The binder covers a surface of an SDR family oxidoreductase that has two parts: an exposed helix, where alanines lie among histidine and charged side chains, and a neighbouring pocket lined largely by loops.

Target sequence: MVAKADFEGRTVVVTGAGGGLGSAIVKLMAERGARVVGCDQSAEALASPHIASRHVFNLLDRASIEAAIPALLDKDGVPDILINNAGWTRAETIDALTADRIEQELDLNLTGVMTFADPLIKAMAGRGSGSVVFISSVNAIAHFGNPAYAAAKAGINAYAKSIAVELGRSGLRANVVCPGSIRTAAWDHRLAKDPEILGRLKRLYPLGRIVNASEVAEAVAFLASDRASGITGAVVPVDAGLTAGYLPFIDDILGA

Starting design, a 92-residue minibinder: GMAALRAQLRALLERAKQNGGYLPEEAEQEMADALTELLRSHKEARETGEGESPDDLSPENDRQVAEVEAQVDAFFEEVEARSNHIVLPPLN

In silico complex, binder last:
């Protein structure tokens, strides 16, 4: 008898499925037996063979979201698991922030995410079961720049808790993963351009490194799975310790 | 050599263009690795005055390397903007 995969017989919706973290989540979920429904803003982003069904819409375009929901439900049914991973940001500080950027960041990372998730979580609640994971950020916990993004991700954490509290009686769990910096090809490109940044990262991250996309995907898969059946409303950093404290204080003030 | 690395990078950039700016993760890593090696080789050639061919030291190679680098930089800036990860360099 073959051991059952964690997600055998489960339909899993992943937004932002074509991105660096999104593709790691898609791959892991499919390898563990899930039927993965990938969502992204372009068909090209959804080329992975690990995606069984594809939906294209833009989180900045309410009409596209509203059209995508009945199409997804008709084609793929009510998902067992919803992974809200789509996001977008530019590195910036308050000095560079504009009203247009504020609106764009909030619309994509908060309003659009909620607009897509709302009818799906209601359908899951009507079925009496479901698991929802939101990809937030360490920016929702402490400040690392990107102020409009940080506000949106703090809002995502609050939204996840609303689902956990109000729909727990309907069989839903909702949890949040807050990644720090994720080692991707884009990050490797950044390292090639600035080799000294690795030394600076080691002083900030207690594990002496940033996390891999696969490490974040493992936390997402665990929280999504029945193995996390007693966990709801949780906000889980996967950040190599970045938000657990302030390592430079230990090193520069206490340890010298 | 550098000519081969430049050709590899241009092929990946063209593939991304044909795919709406997207590459699979393995191809993204291939692009990052190839640029790293190209820039390393270019720096060594300029510092030592020695390349694998005379073209490696030419002003045309310098321009070709800079052009490819700029295109790869632009590609990864768009990848970063679309990703759910944060690049957080120190402010000081």
């Amino acid at each position: 008898m073959v051991a059952k995969a964690d997600f055998e017989g489960r339909t899993v919706v992943v937004t932002g499925a074509g991105g660096g973290l999104g593709s790691a989540i898609v791959k892991l979920m499919a390898e563990r037996g899930a039927r993965v429904v990938g969502c992204d803003q372009s068909a090209e982003a959804l080329a992975s063979p690990h995606i069984a069904s594809r939906h294209v819409f833009n989180l900045l375009d309410r009409a596209s979201i509203e059209a995508a929901i009945p199409a997804l439900l008709d084609k793929d049914g009510v998902p067992d698991i919803l992974i809200n991973n789509a996001g977008w940001t530019r590195a910036e500080t308050i000095d560079a922030l504009t009203a247009d950027r504020i609106e764009q960041e909030l619309d994509l990372n908060l309003t659009g995410v909620m607009t897509f998730a709302d009818p799906l979580i209601k359908a899951m609640a009507g079925r009496g079961s479901g698991s929802v994971v939101f990809i937030s950020s360490v920016n929702a916990i402490a400040h690392f720049g990107n102020p409009a993004y940080a506000a949106a991700k703090a809002g995502i954490n609050a939204y996840a808790k609303s689902i956990a509290v109000e729909l727990g009686r309907s069989g839903l769990r909702a949890n949040v993963v807050c990644p720090g910096s994720i080692r991707t090809a884009a990050w490797d490109h950044r390292l090639a351009k600035d080799p000294e940044i690795l030394g600076r990262l080691k002083r900030l991250y207690p594990l002496g490194r940033i996390v891999n996309a696969s490490e974040v995907a493992e936390a997402v898969a665990f929280l999504a799975s029945d193995r996390a059946s007693g966990i709801t409303g949780a906000v889980v950093p996967v950040d190599a310790g970045l938000t657990a404290g302030y390592l430079p204080f230990i090193d520069d003030i206490l340890g010298a | 050599g550098m000519a081969a690395l430049r050709a590899q990078l241009r092929a990946l950039l063209e593939r991304a263009k044909q795919n709406g700016g997207y590459l699979p993760e393995e191809a993204e890593q291939e692009m990052a690795d190839a640029l790293t090696e190209l820039l390393r080789s270019h720096k060594e050639a300029r510092e030592t005055g020695e390349g694998e061919s005379p073209d490696d030291l030419s002003p045309e190679n310098d321009r070709q390397v800079a052009e490819v680098e700029a295109q790869v930089d632009a590609f990864f800036e768009e990848v970063e903007a679309r990703s759910n990860h944060i690049v957080l360099p120190p402010l000081n």

The binder's second and third helices rest against the target helix from Ala185 to Lys193, and the loop after the third reaches toward target Tyr149 and Ile182. All structures and outcomes here come from computation rather than experiment.

## Round 1: Leu35Tyr/Glu77Tyr

Binder Leu35, on the second helix, lies against target His189, while Glu77, on the third, has a backbone hydrogen bond with target Arg90. With tyrosine at both positions, the variant outperforms the start in silico and becomes the working design.

Tyr35 spans target His189, Ala192 and Lys193, and Tyr77 keeps the backbone bond while leaning on Arg90. The broader aromatic surfaces probably help, though their shares cannot be separated here.

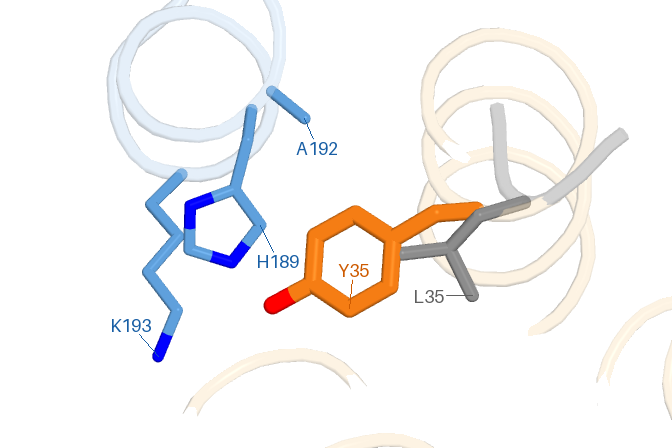
Leu35Tyr beside target His189, Ala192 and Lys193, with the old side chain gray, the new one orange and target residues blue. Only one of the repeated predictions is pictured each time, with dashes for its possible hydrogen bonds; the text counts only contacts that most of the models share.

## Round 2: Gln29Ala/Glu80Asn

On the binder's second helix, Gln29 touches target Ala185 and hydrogen-bonds to Asp188; on its third, Glu80 forms a salt bridge with target Arg190. The pair of swaps ranks worse and is dropped.

Ala29 only grazes target Ala185, and Asn80 scarcely reaches Ala186. Losing the hydrogen bond, the charge pair or both is the likely cost.

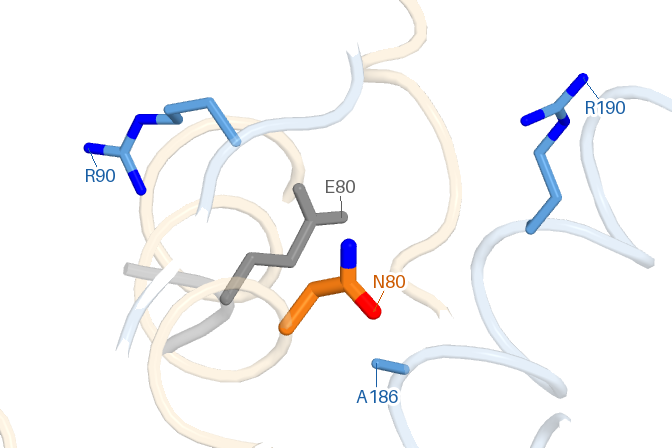
Glu80Asn with target Arg90, Ala186 and Arg190.

## Round 3: Glu25Val/Tyr35Phe

Both swaps fall on the binder's second helix, where Glu25 brushes target Ser23 and Tyr35 covers His189, Ala192 and Lys193. Predicted affinity is higher, and both are carried forward.

Val25 settles against target Ser23, and Phe35 keeps the tyrosine's partners. The gain may come from valine's closer fit, from having no hydroxyl to desolvate, or from both.

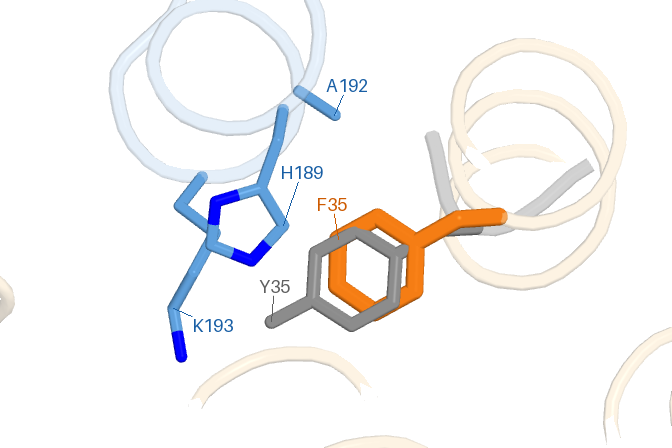
Tyr35Phe against target His189, Ala192 and Lys193.

## Round 4: Asp73Asn/Phe76Met

Binder Asp73, on the third helix, hydrogen-bonds to target His189 and pairs with the charge of Lys193. A turn along, Phe76 covers target Ala185, Ala186 and His189. The variant comes out behind in the prediction, so neither swap stays.

Neutral Asn73 retains the hydrogen bond but loses the salt bridge, and Met76 no longer contacts target Ala186. Binder Gln29 also slips off Ala185. Either swap could loosen the hold on the target helix.

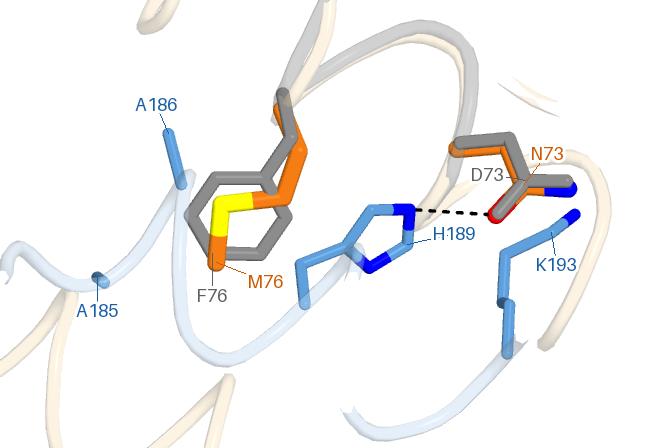
Phe76Met and Asp73Asn with target Ala185, Ala186, His189 and Lys193.

## Round 5: Glu28Gln/Tyr77Asp

Glu28, on the binder's second helix, skims target Ala185, and Tyr77 lies along target Arg90. By the score, this variant is inferior to the working design.

Gln28 remains peripheral. Asp77 keeps the backbone bond but neither lies against Arg90 nor forms a salt bridge with it, while binder Val72 gains contact with target His189. These modest changes do not clearly explain the decline.

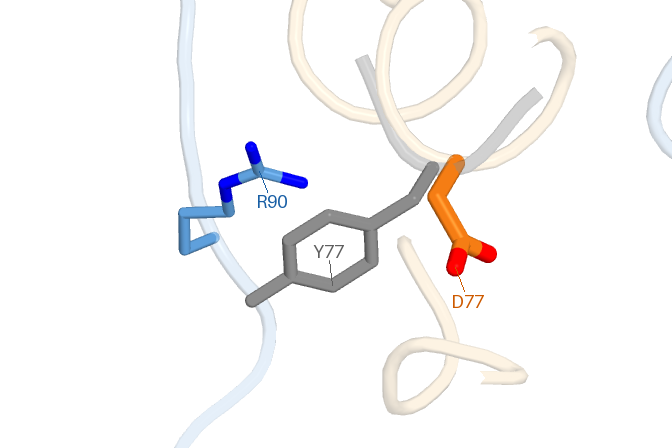
Tyr77Asp next to target Arg90.

## Round 6: Ser83Asp

Ser83, at the end of the binder's third helix, has no lasting contact with the target. Aspartate here ranks better and joins the working design.

Asp83 hydrogen-bonds to the backbone of target Gly20 and to Thr184. Its neighbour Asn84 trades a bond to the backbone of target Asn85 for one to Gly87, and gains contact with Trp88 and a backbone bond with Tyr149. The carboxylate, a good hydrogen-bond acceptor, probably anchors the helix end and helps seat the following loop.

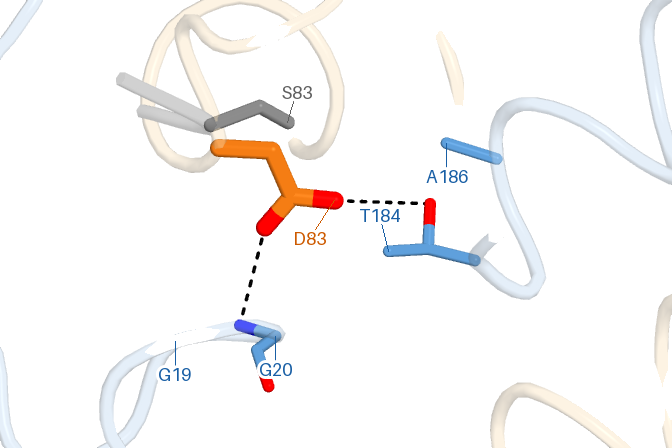
Ser83Asp among target Gly19, Gly20, Thr184 and Ala186.

## Round 7: Phe76Trp

Binder Phe76 sits on the patch formed by target Ala185, Ala186 and His189. With tryptophan, predicted affinity is far lower, and phenylalanine stays.

Trp76 touches the same residues, but binder Asp83 loses its bond to target Thr184, and Val25 and Gln29 lose their packing against target Ser23 and Ala185. New contacts from binder Val72 and Asn84 evidently do not compensate. The larger ring seems to disturb how both helices sit.

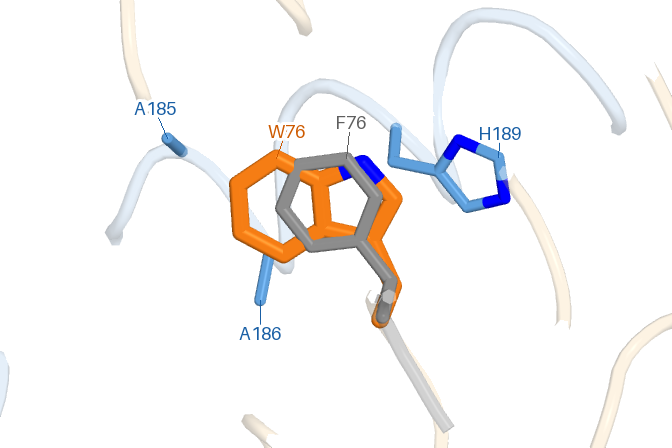
Phe76Trp over target Ala185, Ala186 and His189.

## Round 8: Phe76Tyr/Asp83Pro

This round alters binder Phe76, on that same patch, along with Asp83, the partner of target Gly20 and Thr184. The variant underperforms in silico by a wide margin and is set aside.

Tyr76 keeps the ring's contacts, but the binder shifts, with Pro83 meeting target Gln41 and Trp88. Binder Ala81 loses its backbone bond to target Thr89 and gains one with Trp88. Proline cannot reproduce aspartate's hydrogen bonds and may distort the helix end, though the added hydroxyl at 76 could also contribute.

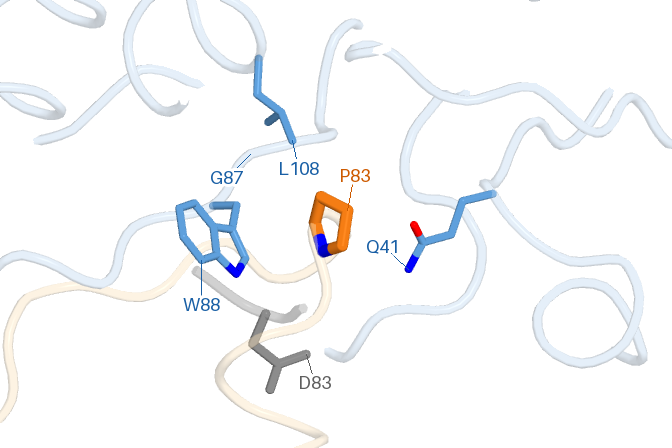
Asp83Pro with target Gln41, Gly87, Trp88 and Leu108, the old binder overlaid on the new pose.

## Round 9: Met2Gln/Tyr77Glu

Met2, on the binder's first helix, has no regular target partner, whereas Tyr77 rests on target Arg90. The prediction is essentially unchanged, and the working design stands.

Gln2 also makes no stable contact. Glu77 keeps only the backbone bond, and binder Val87 loses its backbone bond with target Ser181. The ring at 77 appears dispensable, which suggests that position 35 mattered more in round 1.

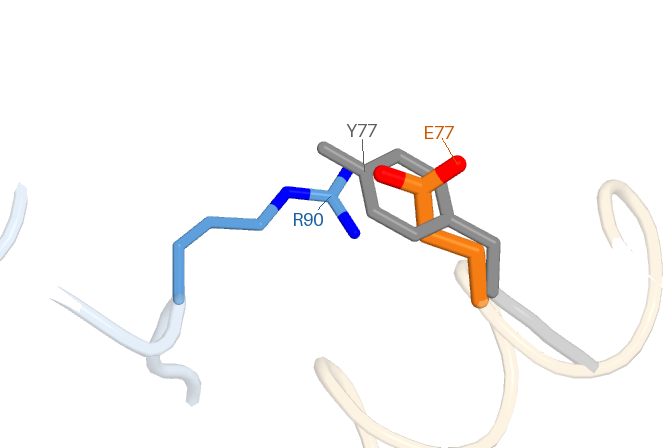
Tyr77Glu beside target Arg90.

## Round 10: Asn19Asp/Phe35Leu

Asn19, on the binder's first helix, touches target Glu44, and Phe35 stretches across His189, Ala192 and Lys193. Together the swaps rank worse, and neither is kept.

Asp19 still meets Glu44, but Leu35 hardly reaches His189, and binder Leu39 and Leu91 lose touch with target Ala192 and Lys193, respectively. Reduced coverage of the helix is a plausible cause, as is placing one acid beside another.

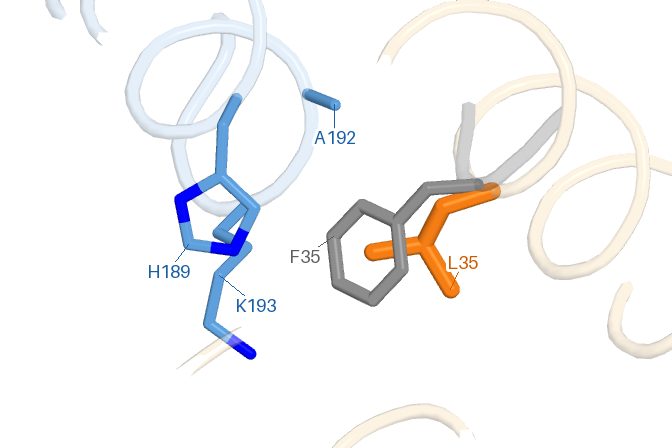
Phe35Leu with target His189, Ala192 and Lys193.

## Round 11: Phe35Tyr/Val79Met

Binder Phe35 again starts on target His189, Ala192 and Lys193, while Val79, on the third helix, lightly touches Ala186. Predicted affinity is lower than for the working design.

Tyr35 adds a hydrogen bond to Lys193 and Met79 contacts Ala186 more fully. However, binder Asp83 loses its bond to target Thr184, Asn84 leaves Trp88, and Leu39 leaves Ala192. The added bulk may gain local contacts at the expense of the overall fit.

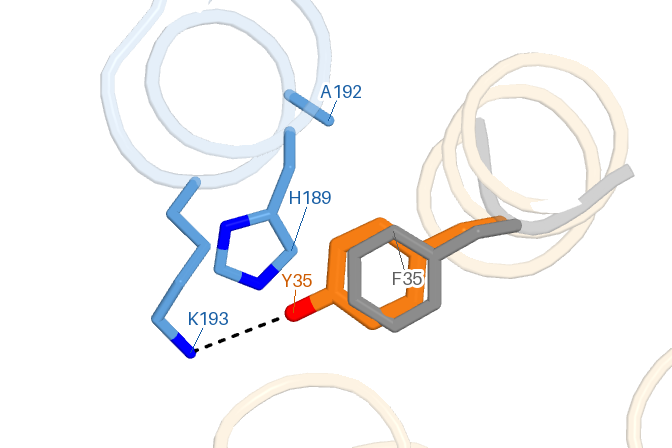
Phe35Tyr against target His189, Ala192 and Lys193.

## Round 12: His85Phe

In the binder's terminal loop, His85 nestles among target Leu21, Pro179 and Ile182, sharing a backbone-to-backbone hydrogen bond with the last. Phenylalanine ranks about level and is not adopted.

Phe85 preserves all of this and also reaches target Ile135. The site apparently accepts either ring, with no clear reward for greater hydrophobicity.

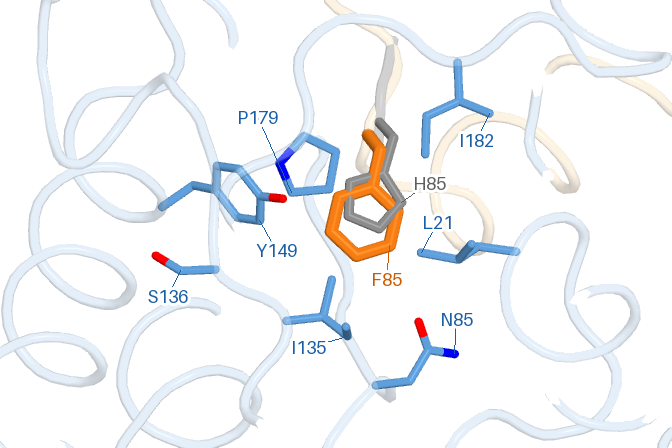
His85Phe among target residues including Leu21, Ile135, Pro179 and Ile182.

## Round 13: Phe35Ile/Ala81Met

Binder Phe35 covers the target helix from His189 to Lys193. Ala81, on the binder's third helix, abuts target Trp88 and bonds backbone to backbone with Thr89. The variant comes out far behind in the prediction and is discarded.

Ile35 retains only His189. Met81 spreads over Trp88, Thr89 and Arg90, and binder residues 83 to 85 gain contacts, but Gln29 and Ala32 come away from target Ala185. The missing ring, a wedging effect of methionine, or both may be responsible.

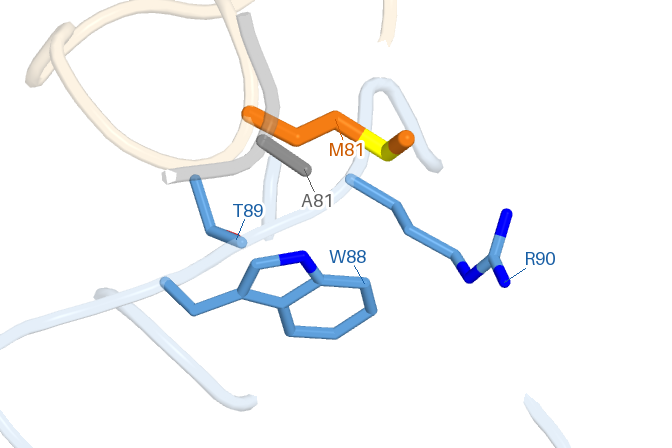
Ala81Met beside target Trp88, Thr89 and Arg90.

## Round 14: Leu91Arg

Near the binder's C-terminus, Leu91 lies against target Arg190 and Lys193. Arginine performs about the same in silico, so leucine remains.

Arg91 gives up those contacts and sits near the like charge of target Arg200, while binder His85 loses touch with Pro179. The contacts do not explain the absence of a penalty, though the chain end may simply contribute little.

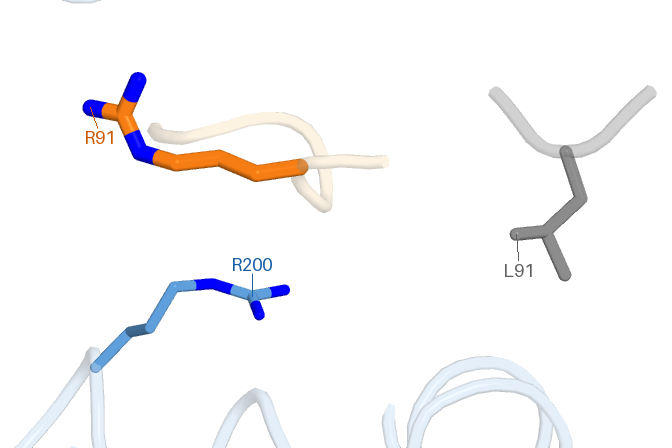
Leu91Arg near target Arg200, with the old binder superimposed on the new pose.

## The design and its target

The best design overall is the working design from round 6, which carries Glu25Val/Leu35Phe/Glu77Tyr/Ser83Asp and ranks far better than the start.

Final sequence: GMAALRAQLRALLERAKQNGGYLPVEAEQEMADAFTELLRSHKEARETGEGESPDDLSPENDRQVAEVEAQVDAFFYEVEARDNHIVLPPLN

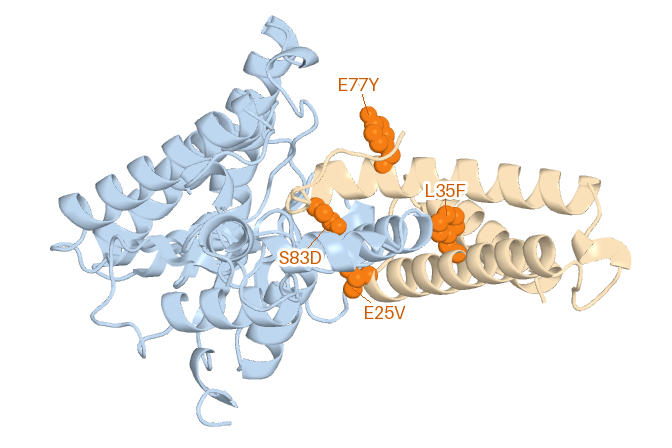
The whole final complex, with the target pale blue, the binder pale orange and the side chains that differ from the start as orange spheres.

Along the target helix, the predictions favor phenylalanine at binder position 35, across His189, Ala192 and Lys193, and at 76, over Ala185, Ala186 and His189. They also favor keeping Gln29, Asp73 and Glu80 opposite target Asp188, Lys193 and Arg190, with compact Val25 and Ala81 against target Ser23 and Trp88. Most of these preferences rest on paired swaps.

In the pocket, the clearest preference is for aspartate at 83, bonded to target Gly20 and Thr184 and followed by Asn84 against Trp88 and Tyr149. Binder positions 77, 85 and 91 show some latitude.

The predictions argue most directly against tryptophan at 76. They also disfavor combinations that put leucine or isoleucine at 35, methionine at 79 or 81, or proline at 83, or that remove the salt bridges to the target helix. An extra local contact appears worthwhile only when the rest of the interface stays seated.